# A nanobody against an acyl carrier protein

Our target is an acyl carrier protein from Candidatus Binatus sp. The site is a mostly helical surface, where hydrophobic side chains lie among glutamates and other polar residues.

Here is the target: MPTTSIENIIREFLLQLPSARKVRNLKPGDSLFHRGLLDSQAVIHTVAFCEETFGIEIRDEEVVPENFESVRALSRLIKRAQAR

And here is our starting nanobody: EVQLVESGGGVVQPGGSLRLSCVASRITFSLAFMAWYRQTPGNQRDWLATISSGSSTVYADSVKGRFTVSRDNAKNTVYLQMNSLRPEDTALYYCRDAWSGYWGQGTLVTVSS

In silico complex, binder last:
Amino acid sequence: MPTTSIENIIREFLLQLPSARKVRNLKPGDSLFHRGLLDSQAVIHTVAFCEETFGIEIRDEEVVPENFESVRALSRLIKRAQAR
Amino acid sequence: EVQLVESGGGVVQPGGSLRLSCVASRITFSLAFMAWYRQTPGNQRDWLATISSGSSTVYADSVKGRFTVSRDNAKNTVYLQMNSLRPEDTALYYCRDAWSGYWGQGTLVTVSS
């Protein structure tokens, strides 16, 4: 199945989180909040990770649940930030 | 504390190739996400590429197709293979551990006739 490199990198990071101990087969559209992978503190760490990993700036107004709800959503945010 | 040491920089003609190395110590390298950046005088550091712990890669558009990042976990080393070099690739090149945020000291690449 083709997935983007950005999606793969995000998935690898998320699977290293303690909350992901038994998570397998994380699909790009899966809800990160319902799966328990992200809470509000984990979102802050995820922002820092993405900025460092992809060389981008995530604006304060972009730190909203809809941008972090899935690997696909976060990948789209990253692509938008790279295009600026 | 994390130590990152870049090497392999030098002077090369346009169209040439160089391979940069970055040796990391005092980190769990097999879990590290490693990135390459470069900096020209008076400018911010530009992100070039990242390689994940599982060897997934992503590249900036400016270097895609010319630069290749790879890693050797047995040697705690990340590489940047730079092909088809242009004068605008002249810069100080840095590796970075994305998780910890540490930088190396950099290695200079000069592309000139």

Every structure and outcome here is computed, with nothing measured. Numbering is sequential along each chain and follows no antibody scheme.

At the outset, binder F33 in CDR1 lies against target I9, E12, F13 and F49, and CDR2 hydrogen-bonds to target S5, E12, Q16 and T53. In CDR3, R96 forms a salt bridge with target E52, while W99 covers target F13 and F49. We compare each variant with the baseline, the best design so far.

## 1. A35L, T50V and G54Y

Honestly, the A35L, T50V, G54Y variant looks like a large improvement in predicted binding. In CDR1, L35 reaches target T53, where alanine has no steady contact. In CDR2, V50 stays against that threonine but gives up a hydrogen bond, while Y54 keeps its backbone bond to target E12 and adds side-chain packing. Better packing plausibly outweighs the lost polar contacts, though we cannot divide the credit. All three substitutions enter the baseline.

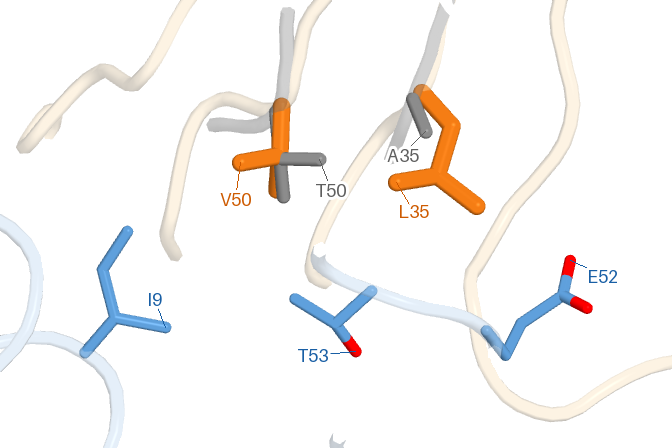
T50V and A35L, with old side chains gray, new ones orange, and target I9, E52 and T53 blue. Each close-up shows one of several predicted models, with close polar atoms joined by dashes; some don't hold up in repeat predictions, and the text doesn't count them.

## 2. L35Q and S52R

If L35Q and S52R were made, predicted binding would be severely compromised. No reliable complex emerges, so we can only infer why: glutamine puts a polar group against target T53, and arginine may not fit where serine bonds to target E12.

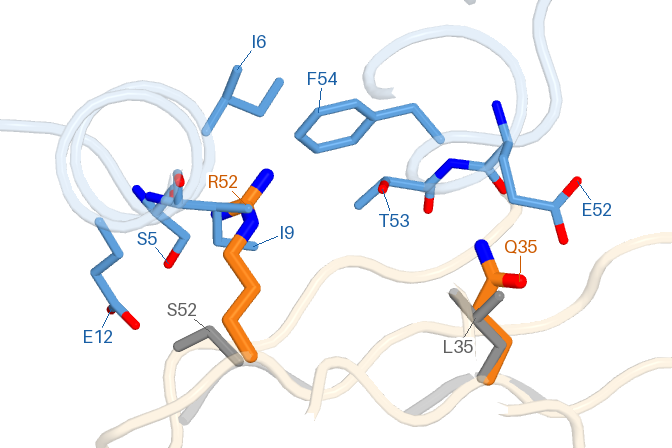
S52R and L35Q laid onto the baseline pose, near target I9, E12 and T53.

## 3. F33H and L35A

If F33H and L35A are applied, binding is expected to drop sharply. The binder's placement becomes uncertain. Histidine is presumably too polar for target I9, F13 and F49, and alanine too short to reach target T53.

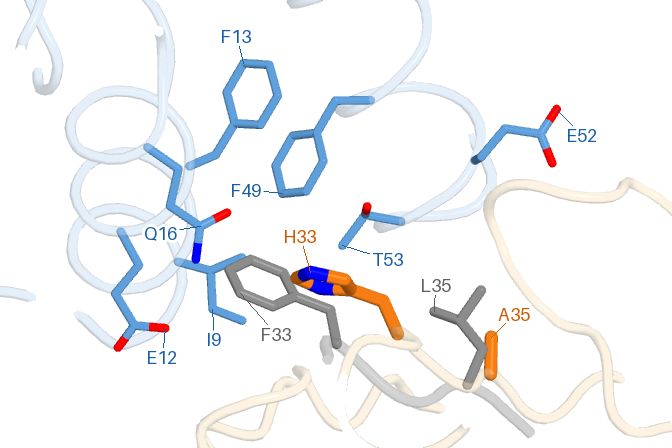
F33H and L35A beside target I9, F13, F49 and T53.

## 4. L35P, S52P and V58M

If we introduce L35P, S52P and V58M, we see much looser predicted binding, with no trustworthy arrangement. Prolines may distort the backbone facing target T53 and E12, obscuring whatever methionine does near target I6.

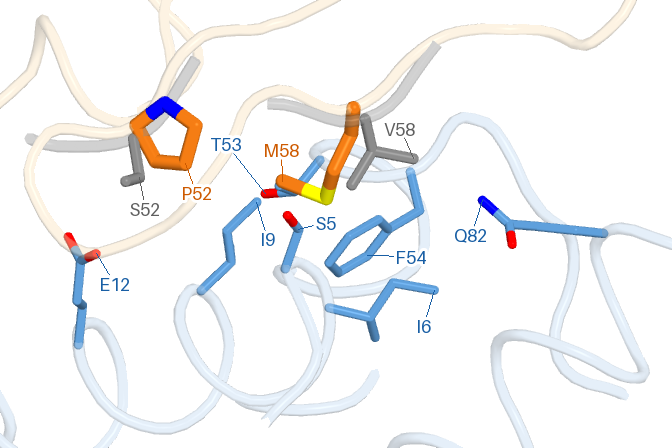
V58M and S52P on the baseline pose, near target I6, E12 and F54.

## 5. V50L and S52R

Against the baseline, V50L and S52R are predicted to leave a far poorer binder. Both enlarge CDR2 side chains that already touch the target, at its T53, I9 and E12. Crowding is plausible, though we have no dependable structure to check.

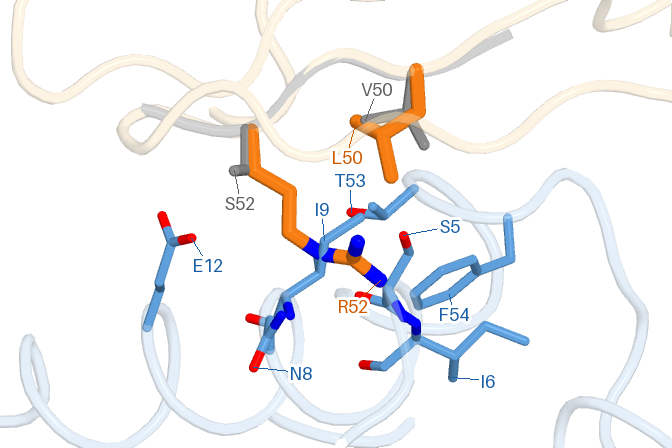
S52R and V50L on the baseline pose, near target I9, E12 and T53.

## 6. L35Q and V58T

The L35Q, V58T variant looks like a big step backward in the prediction, which settles on no clear complex. Both substitutions make hydrophobic contacts more polar, one at target T53 and the other at target S5, I6 and F54.

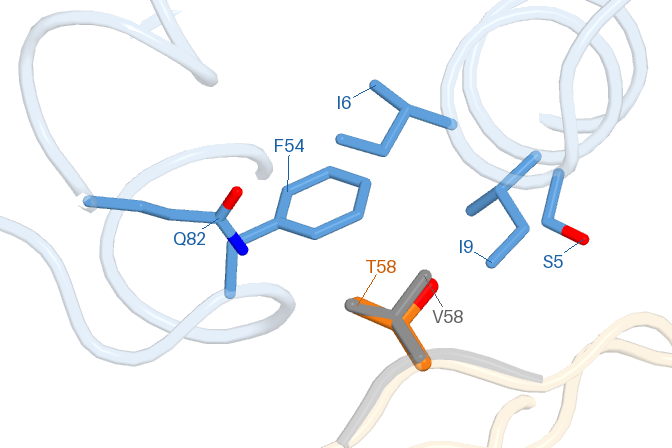
V58T on the baseline pose, near target S5, I6 and F54.

## 7. L35A and A98W

If L35A and A98W were made, modelled binding would be compromised. In CDR3, W98 gains packing against target A48, F49 and E52, but its neighbour W99 loses target H45 and F49, and binder A35 lets go of target T53. The adjacent tryptophans may be competing for one surface.

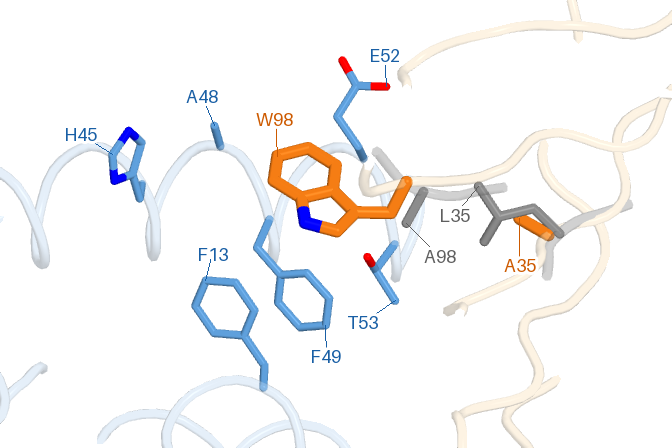
A98W and L35A beside target A48, F49, E52 and T53.

## 8. F33M, Y54R and S56K

Apply F33M, Y54R and S56K, and predicted binding goes down steeply. Positive charges near target E12 might sound attractive, but two aromatic rings are lost, and lysine replaces a small CDR2 residue against target I9. The complex is too uncertain to separate these effects.

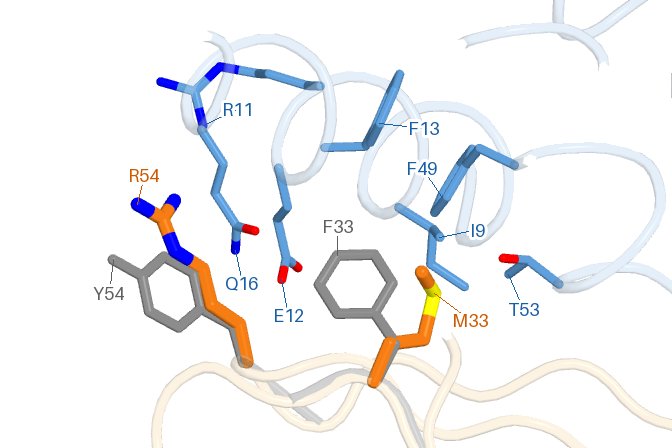
F33M and Y54R on the baseline pose, near target E12, F13 and F49.

## 9. L35A, V50T and V58E

If we introduce L35A, V50T and V58E, we expect far looser binding, and no convincing fit appears. Two substitutions restore the starting residues facing target T53, while glutamate brings a probably unwelcome charge to target I6 and F54.

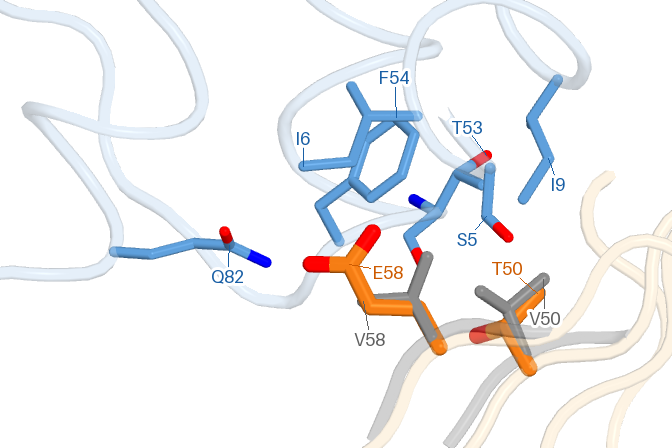
V58E and V50T on the baseline pose, near target I6, T53 and F54.

## 10. S56N and V58L

Against the baseline, S56N and V58L are predicted to leave binding about unchanged. Binder N56 still meets target I9, and L58 keeps target I6 and F54 while losing target S5. Binder S52 also slips off target I9. Similar chemistry seems tolerated here, but neither substitution is carried forward.

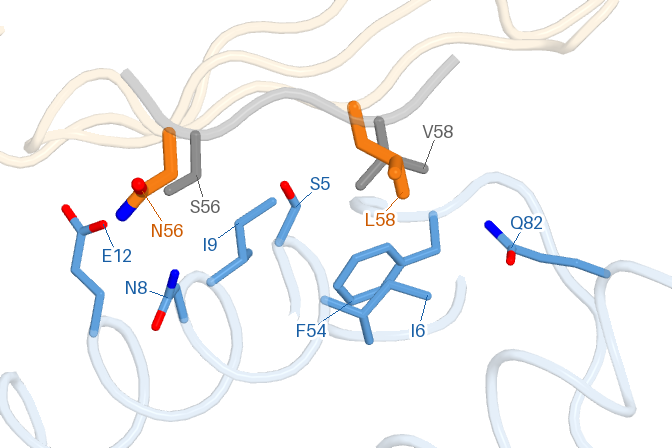
V58L and S56N beside target S5, I6, I9 and F54.

## 11. F33A and V50P

Honestly, the F33A, V50P variant looks like a major setback in modelled binding, with no credible placement. Alanine removes the ring covering target F13 and F49, and proline may disturb the strand facing target T53.

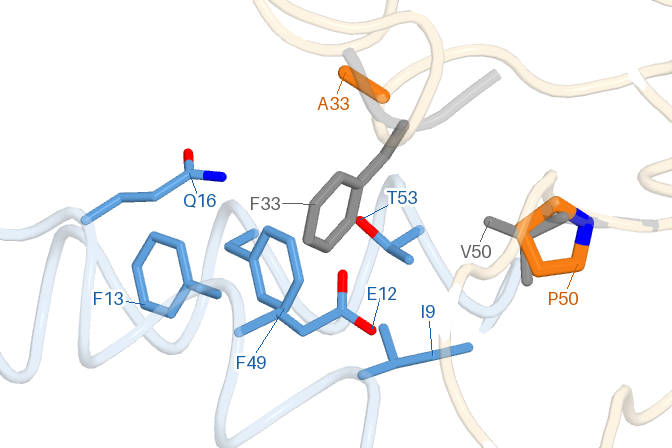
F33A and V50P on the baseline pose, near target F13, F49 and T53.

## 12. S53P and S56T

If S53P and S56T were made, predicted binding would be greatly improved. Binder T56 keeps target I9, reaches target S5 and hydrogen-bonds to target E12, as suits a side chain with both a methyl and a hydroxyl. Binder P53 gives up serine's bonds to target E12 and only grazes the surface, so any benefit may come from stiffening CDR2. The backbone of binder L31 also gains a bond to target Q16. This pair joins the baseline.

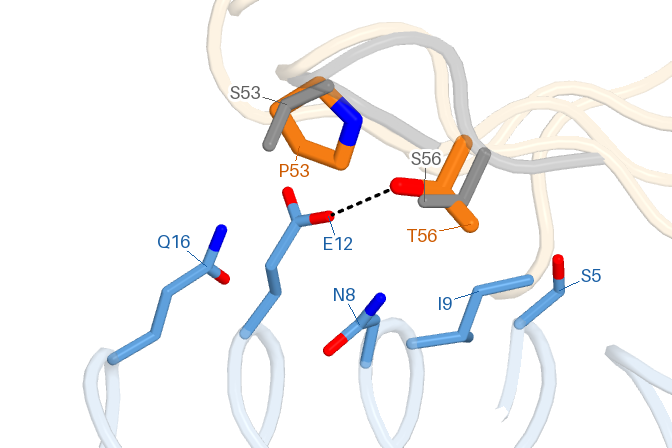
S56T and S53P beside target S5, I9, E12 and Q16.

## 13. L35A, P53K and T56S

If L35A, P53K and T56S are applied, computed binding falls a long way. Binder K53 does hydrogen-bond to target Q16, but binder L31 loses its bond there. Meanwhile, A35 loses target T53, S56 loses target S5 and E12, and W99 leaves target F49. The new bond apparently cannot cover these losses.

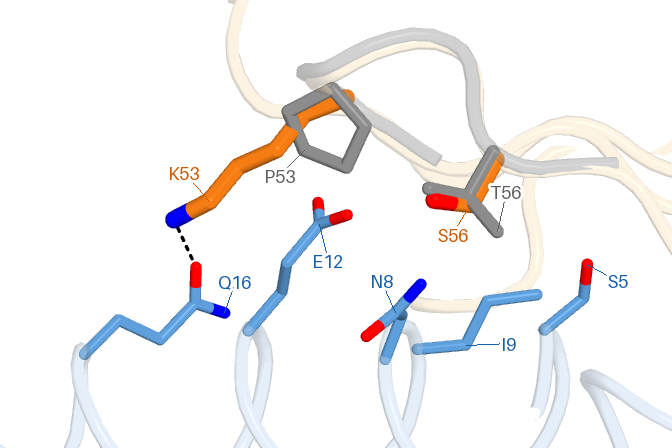
T56S and P53K beside target S5, E12 and Q16.

## 14. L35V and W99L

If we introduce L35V and W99L, what we see is tighter predicted binding. Both smaller side chains keep their partners: target T53 for valine, target F13 and F49 for leucine. Binder A98 now settles against target E52 and T53, although binder V58 loses target I9 and F54. Less bulk may let CDR3 sit closer. We carry both substitutions into the baseline.

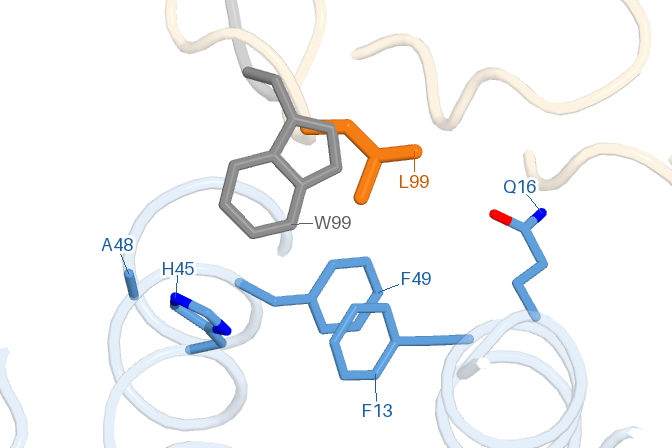
W99L beside target F13, H45 and F49.

## 15. F33M and R96K

Against the baseline, F33M and R96K are predicted to make a much poorer binder. Lysine keeps the salt bridge to target E52, but methionine loses target E12 and F13 while picking up target T53. Binder L31, Y37 and Y54 all lose hydrogen bonds, which suggests that the whole interface shifts.

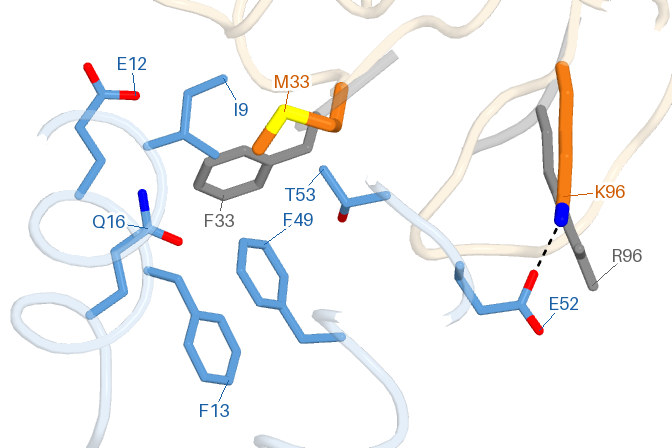
F33M and R96K beside target F13, F49, E52 and T53.

## 16. F33A and Y54W

The F33A, Y54W variant looks like a large step backward in predicted binding, and its position is unresolved. A bigger ring near target E12 presumably cannot replace the one removed from target F13 and F49.

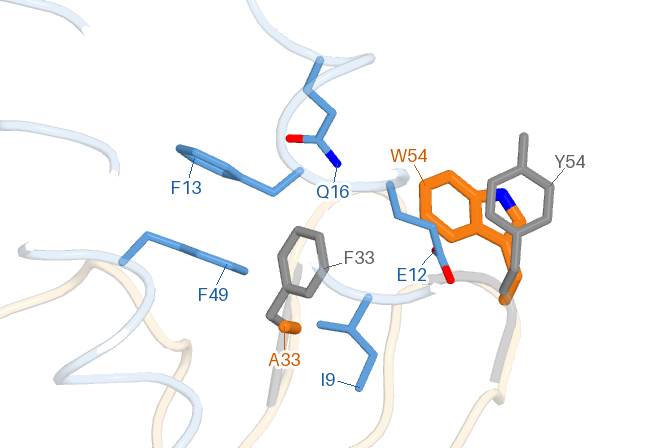
F33A and Y54W on the baseline pose, near target E12, F13 and F49.

## 17. F33W and A98Q

If F33W and A98Q were made, modelled binding would suffer badly. Glutamine retains alanine's contacts with target E52 and T53, but tryptophan holds only target F49, and binder L31, Y37 and Y54 again lose hydrogen bonds. The larger ring may not fit where phenylalanine does.

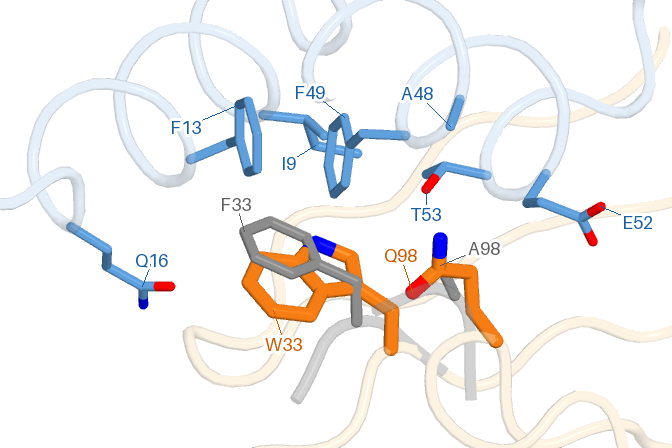
F33W and A98Q beside target F13, F49, E52 and T53.

## 18. F33G and L99D

Apply F33G and L99D, and binding is expected to plunge, with no well-defined complex. Target F13 and F49 probably lose their hydrophobic cover twice over, since glycine has no side chain and aspartate is charged.

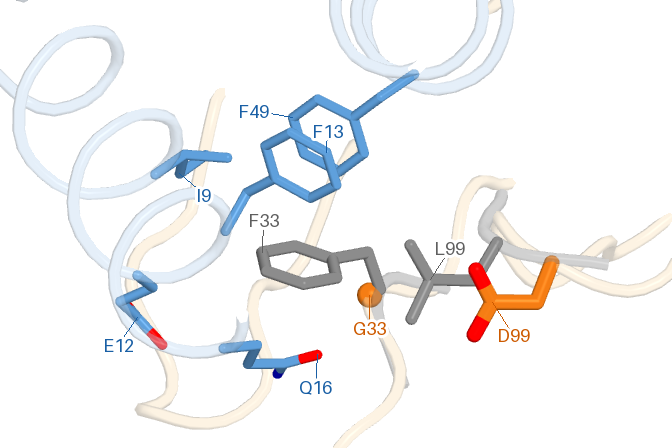
F33G and L99D on the baseline pose, near target I9, F13 and F49.

## 19. F33G and Y54I

If we introduce F33G and Y54I, we see far looser computed binding. Glycine likely leaves a gap over target F13 and F49. Without a reliable structure, we cannot say what isoleucine does at target E12.

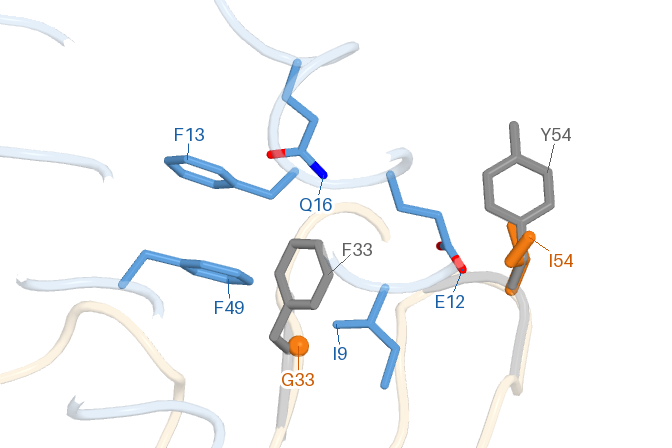
F33G and Y54I on the baseline pose, near target E12, F13 and F49.

## What this target wants

The best design is variant 14, predicted to bind far better than the start. Altogether it carries A35V, T50V, S53P, G54Y, S56T and W99L.

Here is its sequence: EVQLVESGGGVVQPGGSLRLSCVASRITFSLAFMVWYRQTPGNQRDWLAVISPYSTTVYADSVKGRFTVSRDNAKNTVYLQMNSLRPEDTALYYCRDALSGYWGQGTLVTVSS

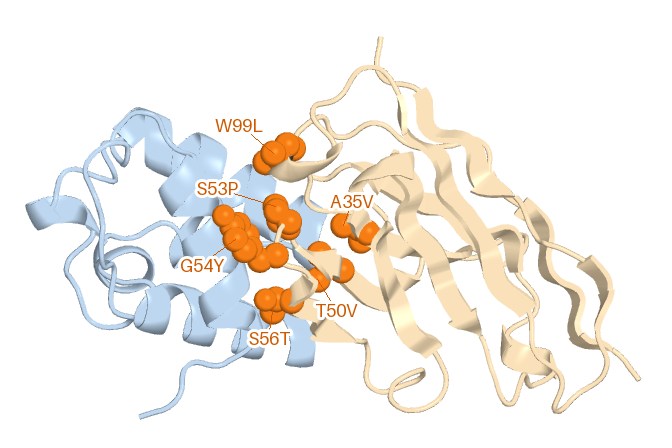
The final complex, with the target pale blue, the binder pale orange and side chains that differ from the start as orange spheres.

The predictions favor a hydrophobic centre of well-matched size. That means phenylalanine at binder position 33 and leucine at 99 over target F13 and F49, valines at 35 and 50 against target T53, and a small alanine at 98. Binder position 58 suits an aliphatic residue, valine or leucine, near target I6.

Around that centre, they favor well-placed polar contacts. Binder S52, T56 and the backbone of Y54 bond to target E12, with proline at binder position 53. Binder R96 pairs with target E52, the L31 backbone bonds to target Q16, and framework Y37 and W47 hold the backbone of target E52 and T53.

They disfavor replacing binder F33, putting polar or charged groups at binder positions 35, 58 or 99, shrinking 35 to alanine, placing arginine at 52, or placing proline at 35, 50 or 52. Because every variant combines substitutions, these preferences are inferred from patterns, and none is isolated on its own.